Mutations in a nanobody against glucosyl-3-phosphoglycerate synthase

The starting design is a nanobody with no reliably modelled position on its target, glucosyl-3-phosphoglycerate synthase from Paenibacillaceae. None of these binders was made or assayed; all structures and outcomes are computed.

Target: MKTHPALSIIVPARNEELRIAETLAAVRSASQQWNGLSSIPELELIVVDDGSSDMTYRRAAHWADVVVRHPTCCGKGKALSTGKHAARGNVLVFLDADLGASARFYPELALPVLNGLADMVIAQLAGAARPGGLGLVKKLAKQGVYGLSGFSASAPLSGQRAVRREVLERIGRLSGGFGVEVGLTIDAVKLGYRVLEQPVPFAHRETGRDLHSWLHRGKQLCAVGGTLWRWWRQPVC

Starting nanobody: QVQLVESGGGLVQVGGSLRLSCVVSGSNIVYRPMGWYRQAPGKRREMVADITGYGYTDYAGSVKGRFTISRDNAKKTSYLQMNNVKPEDTGVYYCRLNRFSPYWGQGTQVTVSS

Computed backbone of the complex, before any changes:
Amino acid sequence: MKTHPALSIIVPARNEELRIAETLAAVRSASQQWNGLSSIPELELIVVDDGSSDMTYRRAAHWADVVVRHPTCCGKGKALSTGKHAARGNVLVFLDADLGASARFYPELALPVLNGLADMVIAQLAGAARPGGLGLVKKLAKQGVYGLSGFSASAPLSGQRAVRREVLERIGRLSGGFGVEVGLTIDAVKLGYRVLEQPVPFAHRETGRDLHSWLHRGKQLCAVGGTLWRWWRQPVC
Amino acid sequence: QVQLVESGGGLVQVGGSLRLSCVVSGSNIVYRPMGWYRQAPGKRREMVADITGYGYTDYAGSVKGRFTISRDNAKKTSYLQMNNVKPEDTGVYYCRLNRFSPYWGQGTQVTVSS
Repeated sequence: MKTHPALSIIVPARNEELRIAETLAAVRSASQQWNGLSSIPELELIVVDDGSSDMTYRRAAHWADVVVRHPTCCGKGKALSTGKHAARGNVLVFLDADLGASARFYPELALPVLNGLADMVIAQLAGAARPGGLGLVKKLAKQGVYGLSGFSASAPLSGQRAVRREVLERIGRLSGGFGVEVGLTIDAVKLGYRVLEQPVPFAHRETGRDLHSWLHRGKQLCAVGGTLWRWWRQPVC
Repeated sequence: QVQLVESGGGLVQVGGSLRLSCVVSGSNIVYRPMGWYRQAPGKRREMVADITGYGYTDYAGSVKGRFTISRDNAKKTSYLQMNNVKPEDTGVYYCRLNRFSPYWGQGTQVTVSS
């Protein structure tokens, strides 16, 4: 039966050689296990390699259907736009490259959109609300989303989303950097689309205990703080 | 709807050369990996050569240095240049598009004679 829209998973990646293969393999494994008894559309797995200098491309090319390379880093919004352009599915799923084995839970994110229950579904991480530096970034983003759209987001910074292609086409341009998550939520709600948040046990790499975790958290705080009013500012990359 | 058509097979003498072509219709090939596989009678289909969308190649050890895979995205075509062929290169050669849920051609026979 081919009445279901095709599903495209878009994975933006930059310098993720350590986790990208595991993330993509988990997606493949979940699709095989899950599609045995249902009419879920055939998976299209797209990686956008956003100017990586490590083995990200080579490892992604082993698992993805399509890998598109940016010659230099252009930012997450541009990477998602490139992936959207390459995608043929009517339902698009955005997954981060560092989810590892937890990427296997993507069907919990995609199915409500495939089944017509929502136009966009945003993943809530298991064990939600965390204090600290990331907590401040989350509060800023949550307050911004509410102030601009009226939507009370519990996971405003979640990079894991499923969305109908139509929604992205009406929104048009995707924001650069880490602000793309907040912008998508605001625009979808303002356009009258159904937006849901779904608990999905995605896990990023262990970022709370090492130098890379510290640098990552600092980058997120800066990106969200600046990106809410970024349009008139300089490009991110 | 997506179709792969191999051509260029035939009889070739040991030490000779042959160039296989695979033309794809019903899809573009940009960014998609392509490959060549072969199957001798009674054997499993085995990978011969692979090429990513950006030109990274990989070869079976038995053909490395003798075979070259290439692609022409404008012509939607993959090529396998077979040089210094050996009797063990005899078999049906198949073109593949994509790695997962792949499309396959019908194959082209290559026979290496002494």

Numbering runs sequentially along each chain, not by an antibody scheme. Residues are the nanobody's unless assigned to the target.

The first design carries P102L in CDR3, where the proline has no dependable contacts. The result is a predicted loss, and the leucine variant also lacks a settled pose.

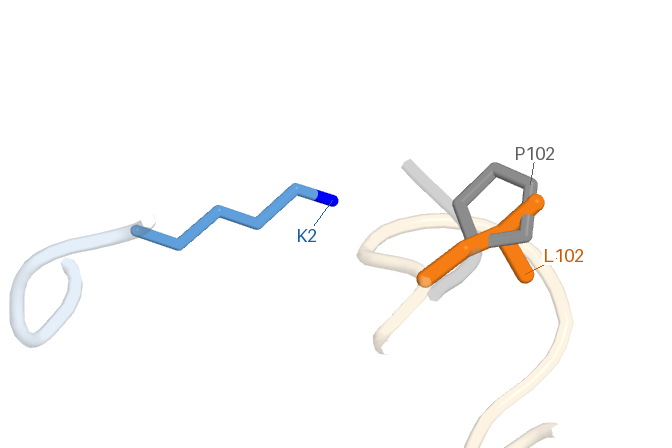
P102L near target K2, with the old side chain gray, the new one orange and target residues blue. Throughout, dashed lines are the polar contacts of just the one model drawn; the text goes by what most predictions agree on, which may be fewer bonds.

I29V+P33I+R99K alters CDR1 and CDR3 of the starting design, again at residues without known partners. It is inferior by the score, and no trustworthy pose emerges to explain why.

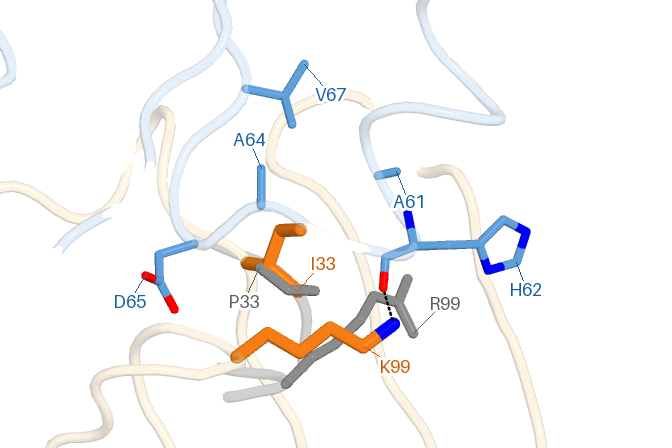
R99K and P33I with target A61, H62, D65 and V67.

N28G+I29V+R32Y stays within CDR1, shrinking two side chains and removing a positive charge. The design is expected to be a weaker binder, and its placement remains uncertain.

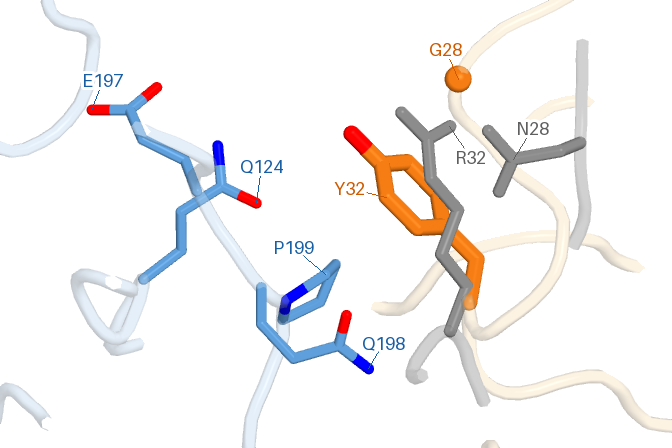
R32Y and N28G with target Q124 and E197 to P199, the old binder laid onto the new pose.

Y54S+Y56M+F100W replaces both CDR2 tyrosines and enlarges a CDR3 ring. Together these mutations are predicted to be harmful, with no contacts firm enough to interpret.

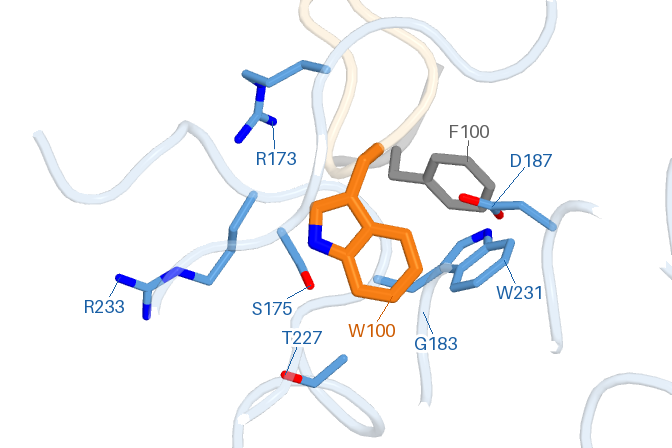
F100W with target R173, D187, W231 and R233, the old binder laid onto the new pose.

Y31R+Y56L+F100M removes an aromatic residue from each CDR. Another predicted loss follows, still without a credible binding site.

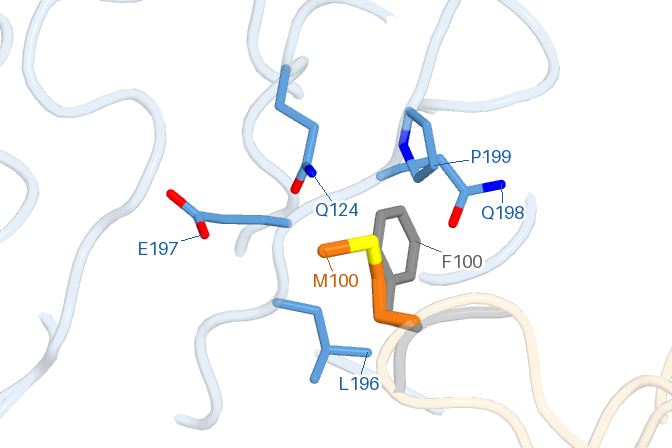
F100M with target Q124 and L196 to P199, the old binder laid onto the new pose.

Y54D+F100S+S101G exchanges rings in CDR2 and CDR3 for small polar groups and adds a flexible glycine. The design is inferior to the start by the score, and its pose is unresolved.

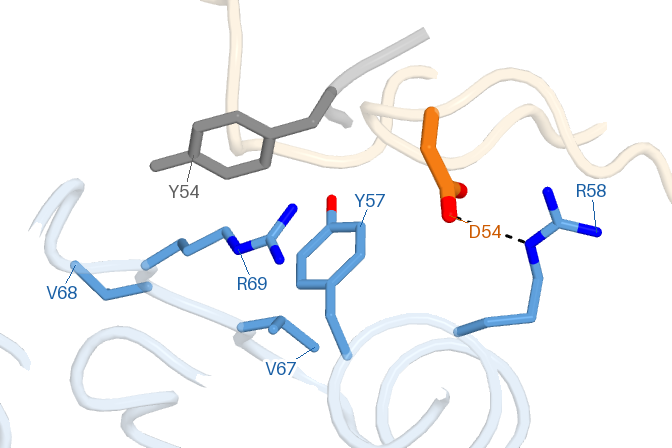
Y54D with target Y57, R58 and V67 to R69.

Y56F+F100V+S101A strips hydroxyls from CDR2 and CDR3 and shortens residue 100. Weaker binding is expected, though no reliable contacts point to a cause.

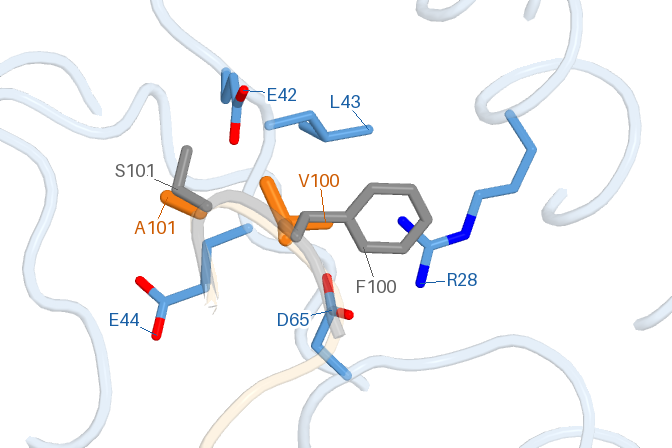
F100V and S101A with target R28, E42 to E44 and D65, the old binder laid onto the new pose.

P33I+Y56L+P102L puts a branched aliphatic residue in each CDR of the still unplaced starting design. The modelled interface improves, a definite pose appears, and this becomes the best design so far. I33 lies against target A61 and D65, forming a main-chain hydrogen bond with the D65 backbone. L56 rests on target Y57 and R58 in a helix, while L102 only grazes target E42. Unlike proline, isoleucine has a backbone NH, which may help it pair with the target. Yet each mutation has already appeared in an inferior design, so the gain seems to depend on the combination.

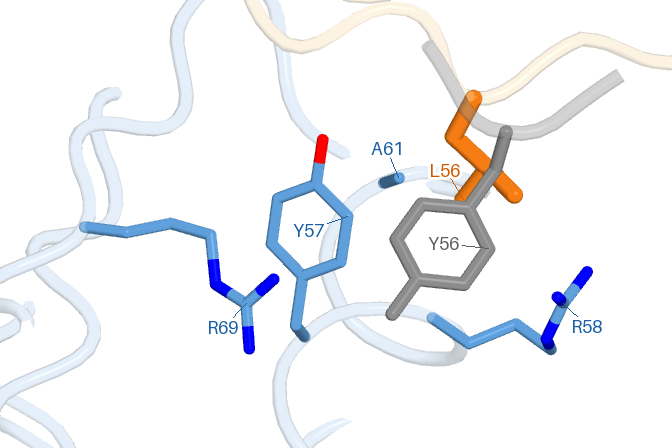
Y56L with target Y57, R58, A61 and R69.

R32Y+N98G+R99K builds on that design. R32 in CDR1 forms a salt bridge with target E44, touches V66 and bonds to the A86 backbone, but lies near the like charge of target R88. In CDR3, N98 leans on target D65, and R99 bonds to D65 and the backbone of A61 and H62. The outcome is a predicted gain, and all three mutations are kept. Y32 hydrogen-bonds to target E44 and packs against D65 and V66. G98 scarcely reaches the target, while K99 keeps most of the arginine's contacts and adds a bond from its backbone to target R28. Elsewhere, S27 bonds to target R88 and F100 moves from target W63 to S31 and L43, but Y31 loses its backbone pairing with target V67. Relief of charge repulsion may contribute, although no mutation is isolated.

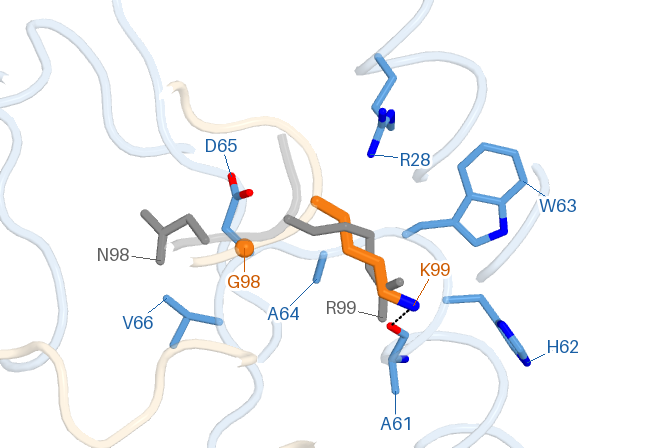
R99K and N98G with target R28 and A61 to V66.

Next comes N28G+I29V+D58N. In CDR1, N28 bonds to the target's H85 backbone and rests on R88, which I29 just brushes; D58 in CDR2 hardly touches target H62. The set is predicted to be harmless but brings no gain, and is not kept. G28 loses the bond, while V29 settles on target R88 and F100 gains target E44 and L45. R96 also approaches the like-charged target R28, so gains and costs may cancel.

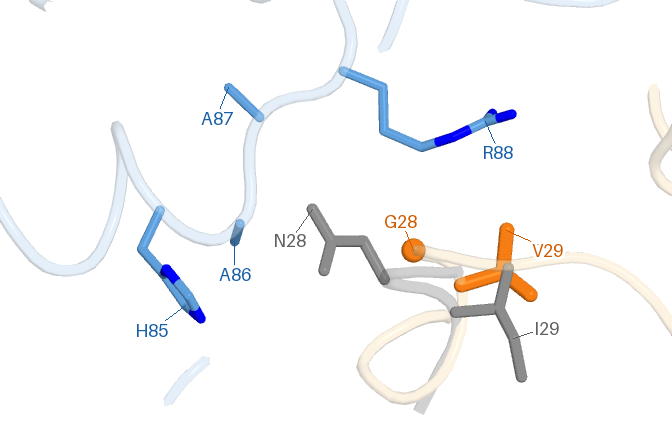
N28G and I29V with target H85 to R88.

G53A adds a methyl group to a CDR2 residue with no persistent target contact. It is superior by the score and joins the best design so far. A53 has no steady partner either, but Y31 recovers its backbone pairing with target V67. Alanine restricts the backbone more than glycine does, so it may act indirectly by steadying the neighbouring loops.

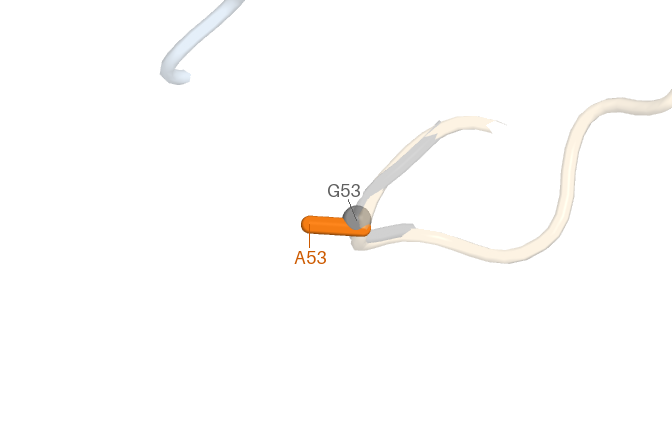
G53A, with no target residue close enough to be drawn.

N28G alone removes the amide that bonds to target H85 and lies against R88. The modelled interface is essentially as good as before, and N28 stays. Glycine only skims target A86 and R88, suggesting that the asparagine's contacts add little.

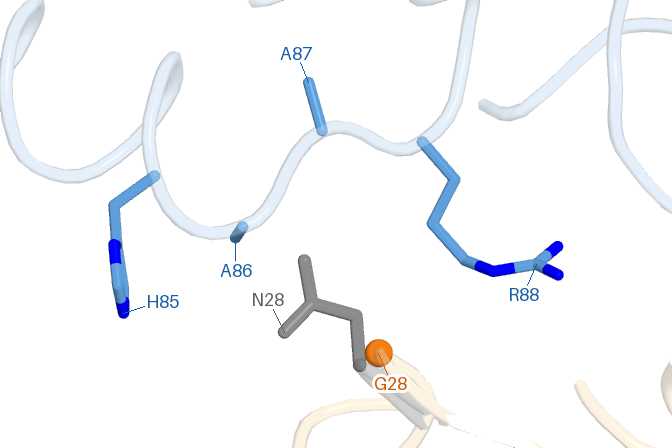
N28G with target H85 to R88.

Y54I replaces a CDR2 tyrosine that packs against target Y57, V68 and R69 and bonds to the R69 backbone. The predicted loss is large. Isoleucine still touches target Y57 and R69, but the V68 contact and the bond disappear. Y31 again loses its pairing with target V67, and new CDR1 contacts with target V66 and A86 do not compensate. Tyrosine's reach and hydroxyl probably anchor this strand, consistent with the earlier losses involving serine and aspartate here.

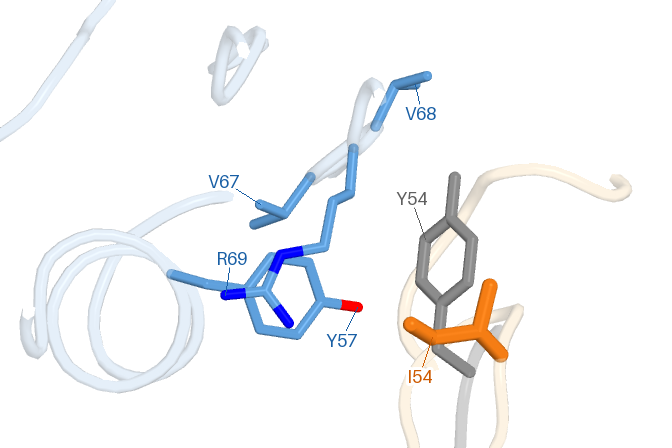
Y54I with target Y57 and V67 to R69.

I33F+Y54F+S101R touches all three CDRs. I33 sits on target A61, Y54 bonds to target R69, and both I33 and S101 hydrogen-bond through their backbones to target D65. A much weaker binder is expected, and the pose is no longer reliable. The missing tyrosine hydroxyl or added bulk near target D65 could be responsible, but the effects cannot be separated.

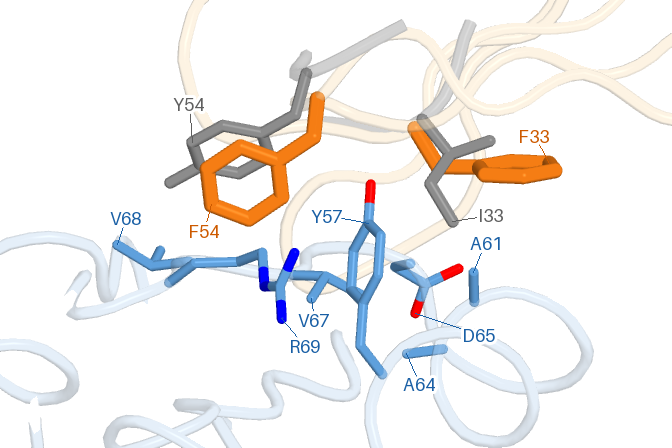
Y54F and I33F with target Y57, A61, D65 and V67 to R69, the variant laid onto the earlier pose.

G98D+F100I+Y103I lies wholly in CDR3. G98 grazes target D65, and Y103 brushes target T3, P5 and R88. F100 packs among target R28, S31, Q32 and L43, with its backbone bonded to D65. The modelled interface deteriorates sharply, leaving no settled pose. Plausible causes are the loss of the well-packed ring and a new negative charge beside target D65.

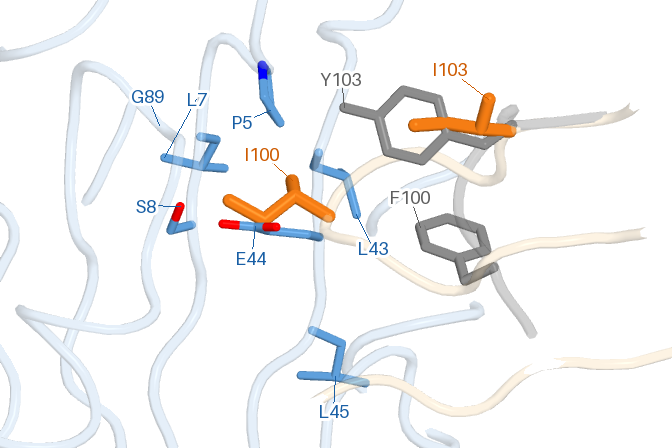
F100I and Y103I with target P5, L7 and L43 to L45, the variant laid onto the earlier pose.

The best design overall carries R32Y+P33I+G53A+Y56L+N98G+R99K+P102L. It is far superior to the start by the score, and its interface is modelled with confidence.

Final nanobody: QVQLVESGGGLVQVGGSLRLSCVVSGSNIVYYIMGWYRQAPGKRREMVADITAYGLTDYAGSVKGRFTISRDNAKKTSYLQMNNVKPEDTGVYYCRLGKFSLYWGQGTQVTVSS

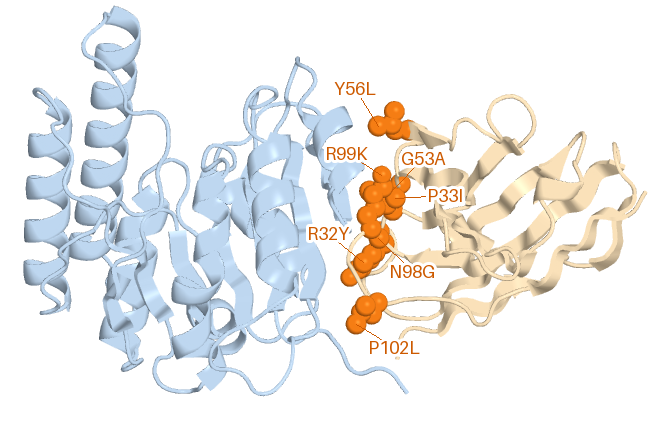
The final complex, with the target pale blue, the binder pale orange and side chains that differ from the start as orange spheres.

The predictions favor a binder that pairs backbone to backbone with target D65 and V67, through positions 33 and 31, and surrounds D65 with backbone hydrogen bonds from positions 99 to 101. The clearest side-chain preference is tyrosine at 54, reaching target V68 and the R69 backbone. Alanine is favored over glycine beside it at 53, whereas position 28 tolerates losing its side chain.

Evidence from combined mutations supports a neutral hydrogen-bonding ring at 32 for target E44, aliphatic residues at 33 and 56 against the target helix from Y57 to A61, lysine at 99 near target H62, phenylalanine at 100 against target R28 and L43, and leucine rather than proline at 102. Above all, the predictions argue against replacing Y54, and more tentatively against losing the ring at 100 or placing bulk or negative charge beside target D65.